# Side-chain choices in a minibinder against a bacterial DUF4258 protein

The surface this binder covers combines a β-strand near the target's N-terminus with neighboring helices and loops, and it presents both nonpolar and charged side chains. The target is a bacterial DUF4258 domain-containing protein, and the binder is a helical miniprotein of 92 residues.

Target sequence: MIKAIVLTRHAIVKMEERKIRFAWVEDAIRNPLWTEPEPRDTTAERRFARIGDHGGRMLRVVCVETDDTIRVITATFDRGARNPK

Starting binder sequence: MSEEEIDKIVEEQIKIVKKKGAKHEAEGKPRLSPPDALKYLINMRNLEKEGASPKVVMLLVWAQAAGLKIDEVLSLPLPKKVKELIEKAVSQ

Structure prediction before any mutation:
Amino acid sequence: MIKAIVLTRHAIVKMEERKIRFAWVEDAIRNPLWTEPEPRDTTAERRFARIGDHGGRMLRVVCVETDDTIRVITATFDRGARNPK
Amino acid sequence: MSEEEIDKIVEEQIKIVKKKGAKHEAEGKPRLSPPDALKYLINMRNLEKEGASPKVVMLLVWAQAAGLKIDEVLSLPLPKKVKELIEKAVSQ
């Protein structure tokens, strides 16, 4: 069963500022290349996806997953992201 | 009506939705239920697939964050074309 994705106000502001499309955020949440814990918040994690149509920029989405929903805290393009594999 | 006129109207409604969201948050109203939040997800997917204006997608993004049900969005003074796009997206 698919979980609902809920965007916070902060995440939406960042998406507008950074021209991040909802489809990219959803892709990072559903099909991340990798994830890692969020150091500042033990309930959150970072999910990474490559946005392939613009030189493969790496999108980082910070989210909190519960039983019912996945709440998006923020999204940004992360130049320094390294797939650990 | 031109795409620019539509986008301007949609932008005006985004401002209204933001105000409603701030009011809901100040009043401590509950977040959307998971089924209602899922309806927005389906709508946003279908609208982007159909190539809808980014402003229409952003309207739904803000409405979800504001805790509005989709019926409340359809009650906004939006152009008929925009309401039809949203209704079509729900039915897919």
């Amino acid at each position: 069963m698919i979980k609902a994705i809920v965007l916070t106000r902060h995440a939406i502001v960042k998406m507008e500022e950074r021209k991040i499309r909802f489809a990219w955020v959803e892709d990072a949440i559903r099909n991340p290349l990798w994830t890692e814990p969020e150091p500042r918040d033990t309930t959150a994690e970072r999910r990474f996806a490559r946005i392939g149509d613009h030189g493969g920029r790496m999108l980082r989405v910070v989210c909190v997953e519960t039983d019912d929903t996945i709440r998006v805290i923020t999204a940004t393009f992360d130049r320094g992201a390294r797939n650990p594999k | 009506m031109s795409e620019e006129e539509i986008d301007k109207i949609v932008e005006e409604q985004i401002k209204i939705v933001k105000k409603k969201g701030a009011k809901h948050e100040a009043e401590g109203k509950p977040r959307l239920s998971p089924p209602d939040a899922l309806k927005y997800l389906i709508n946003m997917r279908n609208l982007e697939k159909e190539g809808a204006s980014p402003k229409v997608v952003m309207l739904l993004v803000w409405a979800q964050a504001a805790g509005l049900k989709i019926d409340e969005v359809l009650s906004l003074p939006l152009p008929k074309k925009v309401k039809e796009l949203i209704e079509k997206a729900v039915s897919q």

Every complex here is a computed model, and every binding outcome is predicted from those models, not measured. Each mutant is compared with the parent sequence, meaning the best design so far. Mutations are always in the binder.

## 1. R31N

Q: Binder R31 sits in a loop, close to the like charge of target R71. What does a neutral asparagine do here?

A: Predicted affinity stays about the same, and the parent sequence is kept. N31 makes no lasting contact with the target. The repulsion it removes probably costs little, perhaps because a loop arginine can move aside.

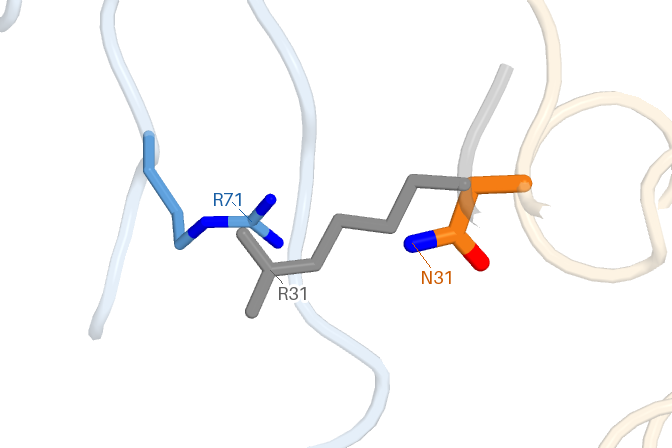
R31N beside target R71, with the old side chain in gray, the new one in orange and target residues in blue. These views use one predicted model apiece and draw its polar contacts as dashes; only those that persist from model to model count as bonds in the text.

## 2. A22D

Q: A22, in binder helix 1, just grazes target R9. How does aspartate fare?

A: The calculation shows no real preference, so alanine stays. D22 forms a salt bridge with target R9, but the attraction may only repay the cost of drawing water away from the charges.

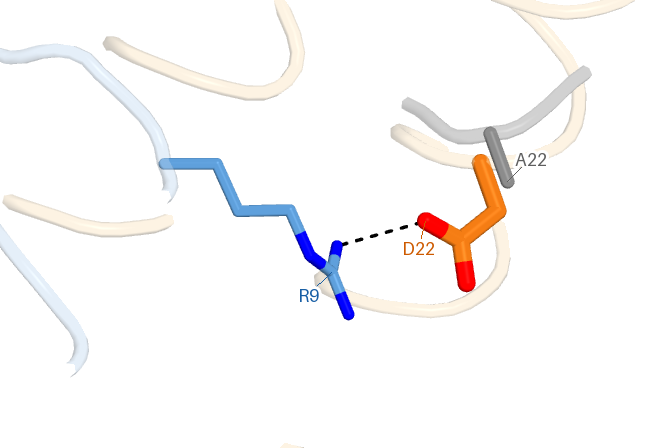
A22D with target R9.

## 3. W62F

Q: W62, in binder helix 3, lies against target R9, I12, V13 and E16 and hydrogen-bonds to E16. What happens with phenylalanine?

A: The mutant is predicted to bind more weakly and is set aside. Its modeled position on the target is too uncertain for contacts to be read. A smaller ring plausibly covers less of this target helix.

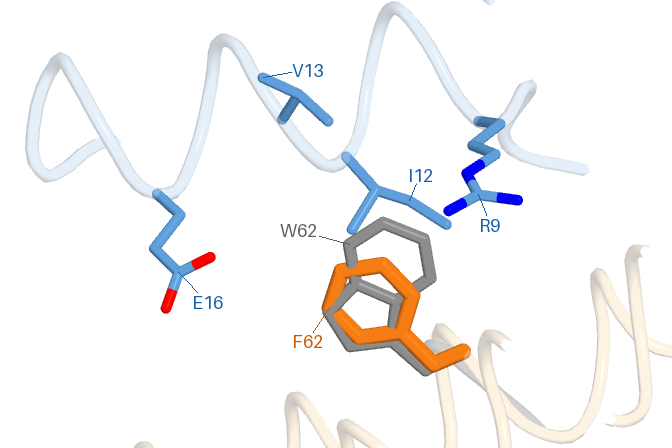
W62F with target R9, I12, V13 and E16.

## 4. V61M

Q: V61, also in binder helix 3, touches target L7 and I12. What follows when it becomes methionine?

A: Predicted affinity rises sharply, and V61M enters the parent sequence. M61 keeps the old contacts and reaches target M15 and F22 as well. Its longer, flexible chain seems to fill a nonpolar pocket that valine leaves partly empty.

Elsewhere, binder L41 now meets target I5, binder E48 meets target F22, and binder Q64 gains a hydrogen bond to the backbone of target L7. Binder R45 loses its packing against target E26.

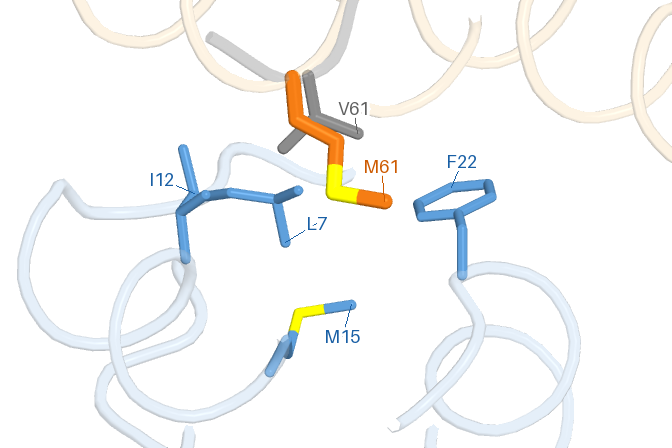
V61M among target L7, I12, M15 and F22.

## 5. E25D

Q: E25, in binder helix 1, forms a salt bridge with target R9. Does shortening it to aspartate matter?

A: Predicted binding is essentially unchanged, and E25 remains. D25 makes the same salt bridge, which suggests that the flexible arginine accommodates either length.

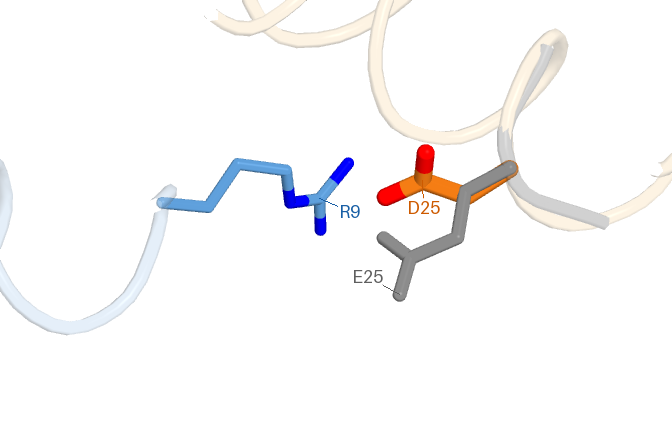
E25D next to target R9.

## 6. Q64M

Q: Q64, in binder helix 3, hydrogen-bonds to the backbone of target I5 and L7. What is the effect of methionine?

A: The calculation rates the two about equally, so glutamine stays. M64 only brushes target I5, V6 and L7, and binder P34 loses contact with target D68 and T69. These losses do not explain the even result, though methionine may be cheaper to bury than an amide.

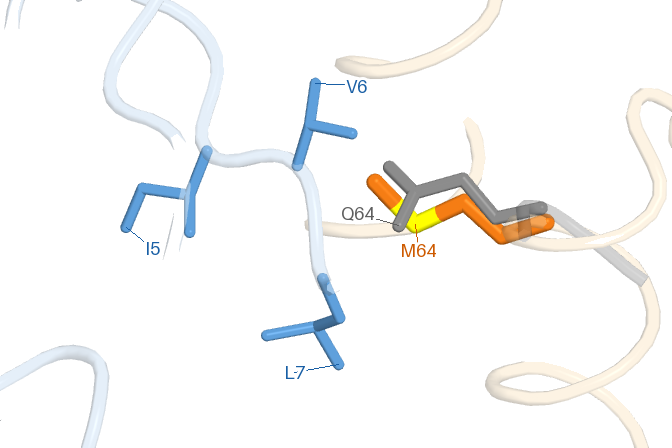
Q64M alongside target I5, V6 and L7.

## 7. M61Y

Q: Binder M61 nestles among target L7, I12, M15 and F22. How does tyrosine compare?

A: It is strongly disfavored by the calculation, and methionine is retained. Y61 touches the same residues and adds a hydrogen bond to the backbone of target F22. However, binder L41 loses its packing on target I5, as does binder E48 on target F22. The rigid, polar-tipped ring may fit the pocket poorly and push helix 2 out of place.

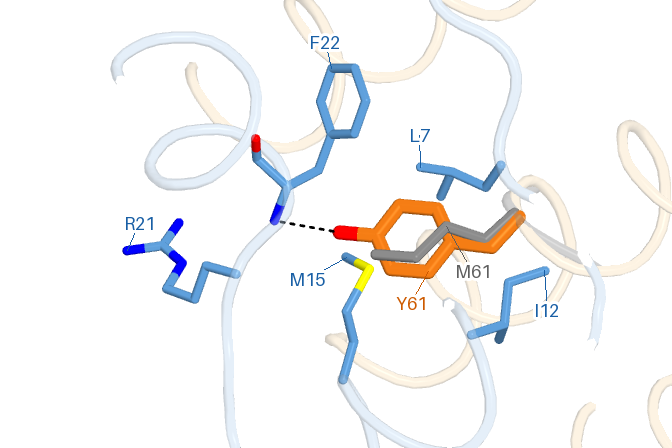
M61Y with target L7, I12, M15, R21 and F22.

## 8. R45Y

Q: R45, in binder helix 2, pairs with target E26 but also lies near the positive target R30. What does tyrosine change?

A: Expected affinity holds level, and the mutation is not adopted. Y45 lightly touches target F22 and E26, while binder M61 loses contact with target F22. Removing an attraction together with a repulsion may roughly cancel out.

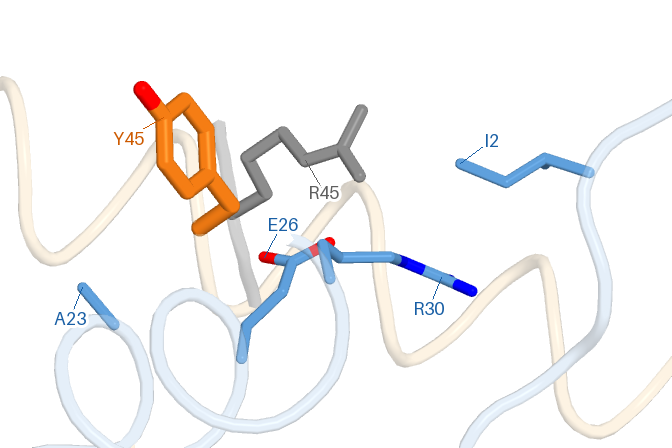
R45Y with target I2, A23, E26 and R30.

## 9. A22T

Q: Binder A22 makes only glancing contact with target R9. What if it becomes threonine?

A: The mutant is predicted to bind about as well as the parent sequence, which stands. T22 hydrogen-bonds to target R9. As with aspartate, a polar contact here seems to offer little over contact with water.

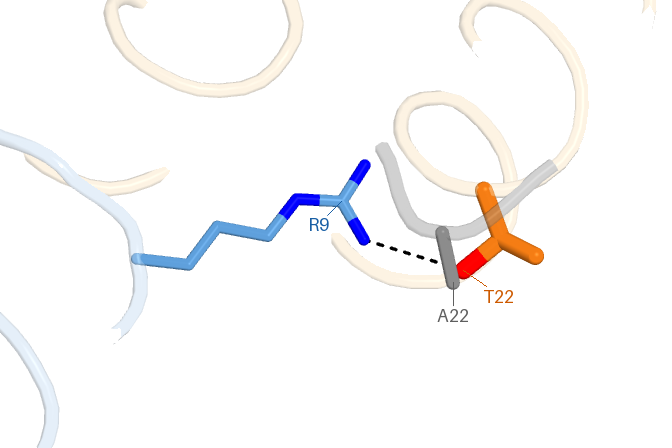
A22T beside target R9.

## 10. W62E

Q: In the current parent sequence, binder W62 rests on target R9, I12 and V13. How does glutamate do in its place?

A: Predicted affinity falls steeply, so tryptophan stays. E62 touches only target I12. Binder K18 loses a salt bridge with target E16, and binder L41 and M61 lose target I5 and F22, respectively. A charge on this largely nonpolar patch probably unsettles the wider interface.

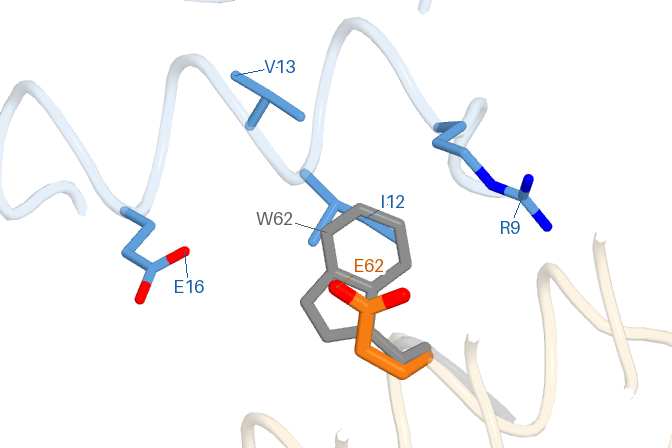
W62E with target R9, I12, V13 and E16.

## 11. M44W

Q: M44, in binder helix 2, leans on target F22. What comes of placing tryptophan here?

A: The mutation is neutral in the calculation and is not carried forward. W44 reaches target L7 as well as F22, but binder L41 loses target I5 and binder K18 loses its salt bridge to target E16. The extra bulk appears to trade some contacts for others.

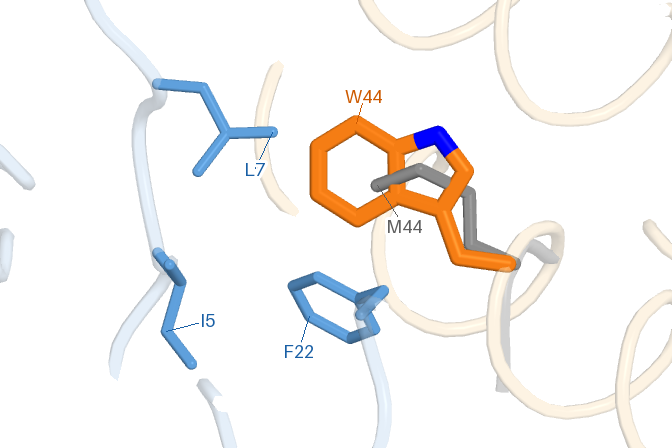
M44W near target I5, L7 and F22.

## 12. P34L

Q: P34, in binder helix 2, contacts target D68 and T69. What does leucine do at this position?

A: It is predicted to boost binding, and P34L joins V61M in the parent sequence. L34 still lies against target D68 but no longer against T69, so the contacts do not account for the gain. Replacing proline may let the local backbone settle differently.

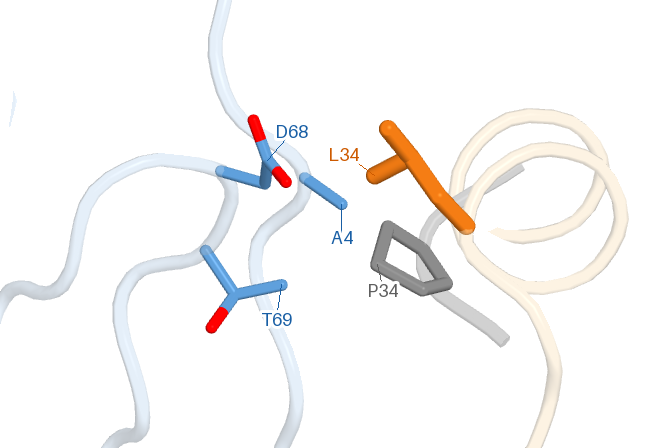
P34L with target A4, D68 and T69.

## 13. Q64K

Q: Binder Q64 still hydrogen-bonds to the target backbone at I5 and L7. What happens with lysine?

A: Q64K is expected to reduce affinity greatly and is dropped. K64 only skims target I5 and V6, while binder L34 loses target D68 and binder L38 loses target A4. Methionine also gives up the hydrogen bonds and is tolerated, so the likelier problem is an unpaired charge against the strand.

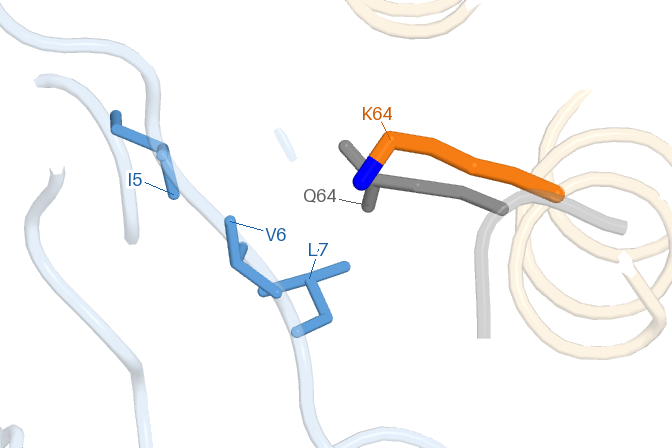
Q64K alongside target I5, V6 and L7.

## 14. W62K

Q: Binder W62 covers target R9, I12 and V13. How does lysine fare in its place?

A: The mutant is predicted to bind far more weakly, and the parent sequence is unchanged. No reliable bound arrangement emerges. Since glutamate also fares badly, this patch seems unsuited to a charge of either sign.

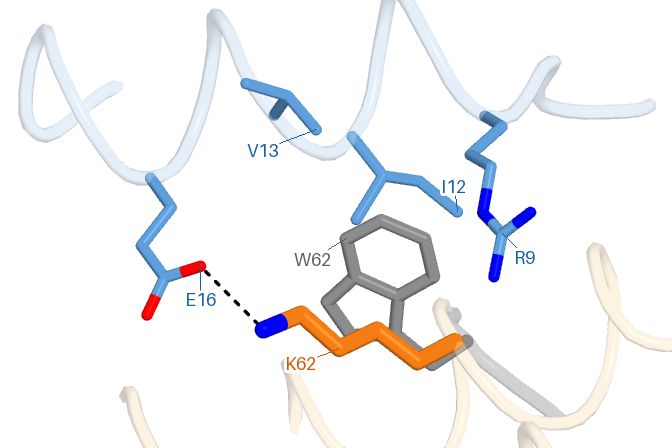
W62K with target R9, I12, V13 and E16.

## 15. W62L

Q: What if binder W62, on the same target R9, I12 and V13, becomes the nonpolar leucine?

A: This is predicted to diminish binding, and W62 is kept. L62 retains target I12 but misses R9 and V13. Like phenylalanine, it costs less than the charged residues do, suggesting that both nonpolar character and breadth matter.

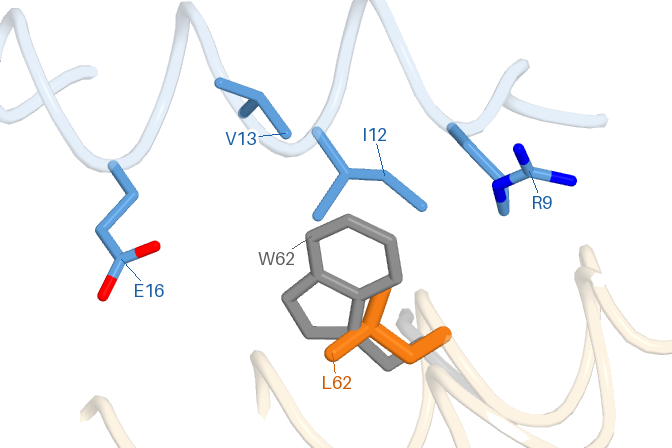
W62L with target R9, I12, V13 and E16.

## 16. M58T

Q: M58, in binder helix 3, lies against target E16. What is the effect of the smaller threonine?

A: Predicted affinity hardly moves, so M58 remains. T58 still touches target E16, and binder E48 picks up contact with target R21. Methionine's length appears unnecessary here.

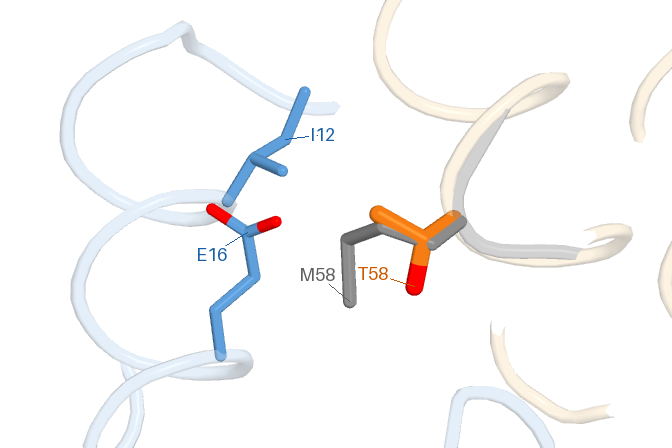
M58T near target I12 and E16.

## 17. L41N

Q: L41, in binder helix 2, sits against target I5 and F22. How does the polar asparagine compare?

A: The mutant is predicted to bind more tightly, and L41N is carried forward. N41 keeps those contacts and adds hydrogen bonds to the backbone of target I5 and to target R30. Asparagine is close to leucine in shape, and its amide probably suits this spot because polar partners are within reach.

Binder L34, L38 and R45 also gain contact with target A4, I2 and A23, respectively. Binder R45 is no longer close to target R30, while binder K18 loses its salt bridge with target E16.

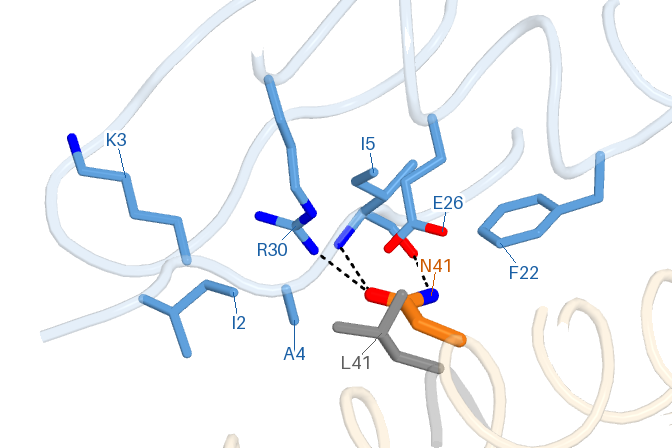
L41N with nearby target residues, including I5, F22, E26 and R30.

## The resulting design

The best design overall is P34L+L41N+V61M, which the calculation strongly favors over the start. Its interface is modeled with confidence.

Final binder sequence: MSEEEIDKIVEEQIKIVKKKGAKHEAEGKPRLSLPDALKYNINMRNLEKEGASPKVVMLLMWAQAAGLKIDEVLSLPLPKKVKELIEKAVSQ

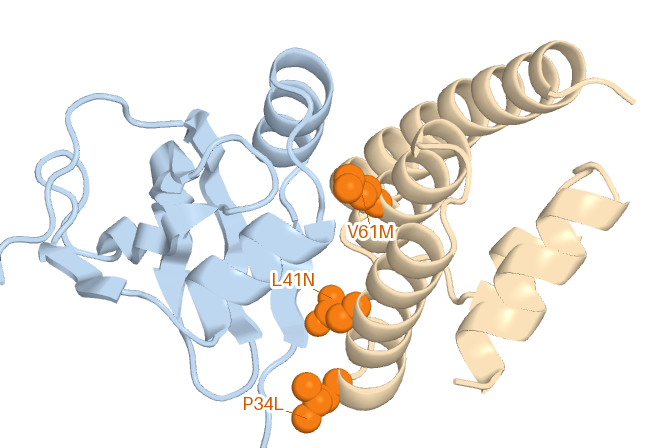
The whole final complex, with the target in pale blue, the binder in pale orange and the side chains of P34L+L41N+V61M as orange spheres.

## What this target wants from a binder

The predictions favor a nonpolar core supplied by binder helix 3. Position 61 does best with a long, flexible methionine reaching target L7, I12, M15 and F22; valine seems too short and tyrosine too bulky. Position 62 does best with a broad tryptophan across target R9, I12 and V13.

Along the target strand, the predictions favor uncharged side chains: asparagine at binder position 41, where it can hydrogen-bond to the backbone, and either glutamine or methionine at 64. Leucine is preferred to proline at 34, for reasons the contacts leave open.

Around this core in the final model, binder M44 and E48 contact target F22, binder R45 pairs with target E26 and D27, and binder K55 pairs with target E16. The mutations tried at binder positions 22, 25, 31, 44, 45 and 58 leave predicted affinity about level, even when they add a salt bridge or hydrogen bond.

The changes to avoid, according to the predictions, are a charge of either sign or a smaller side chain at binder position 62, lysine at 64 and tyrosine at 61.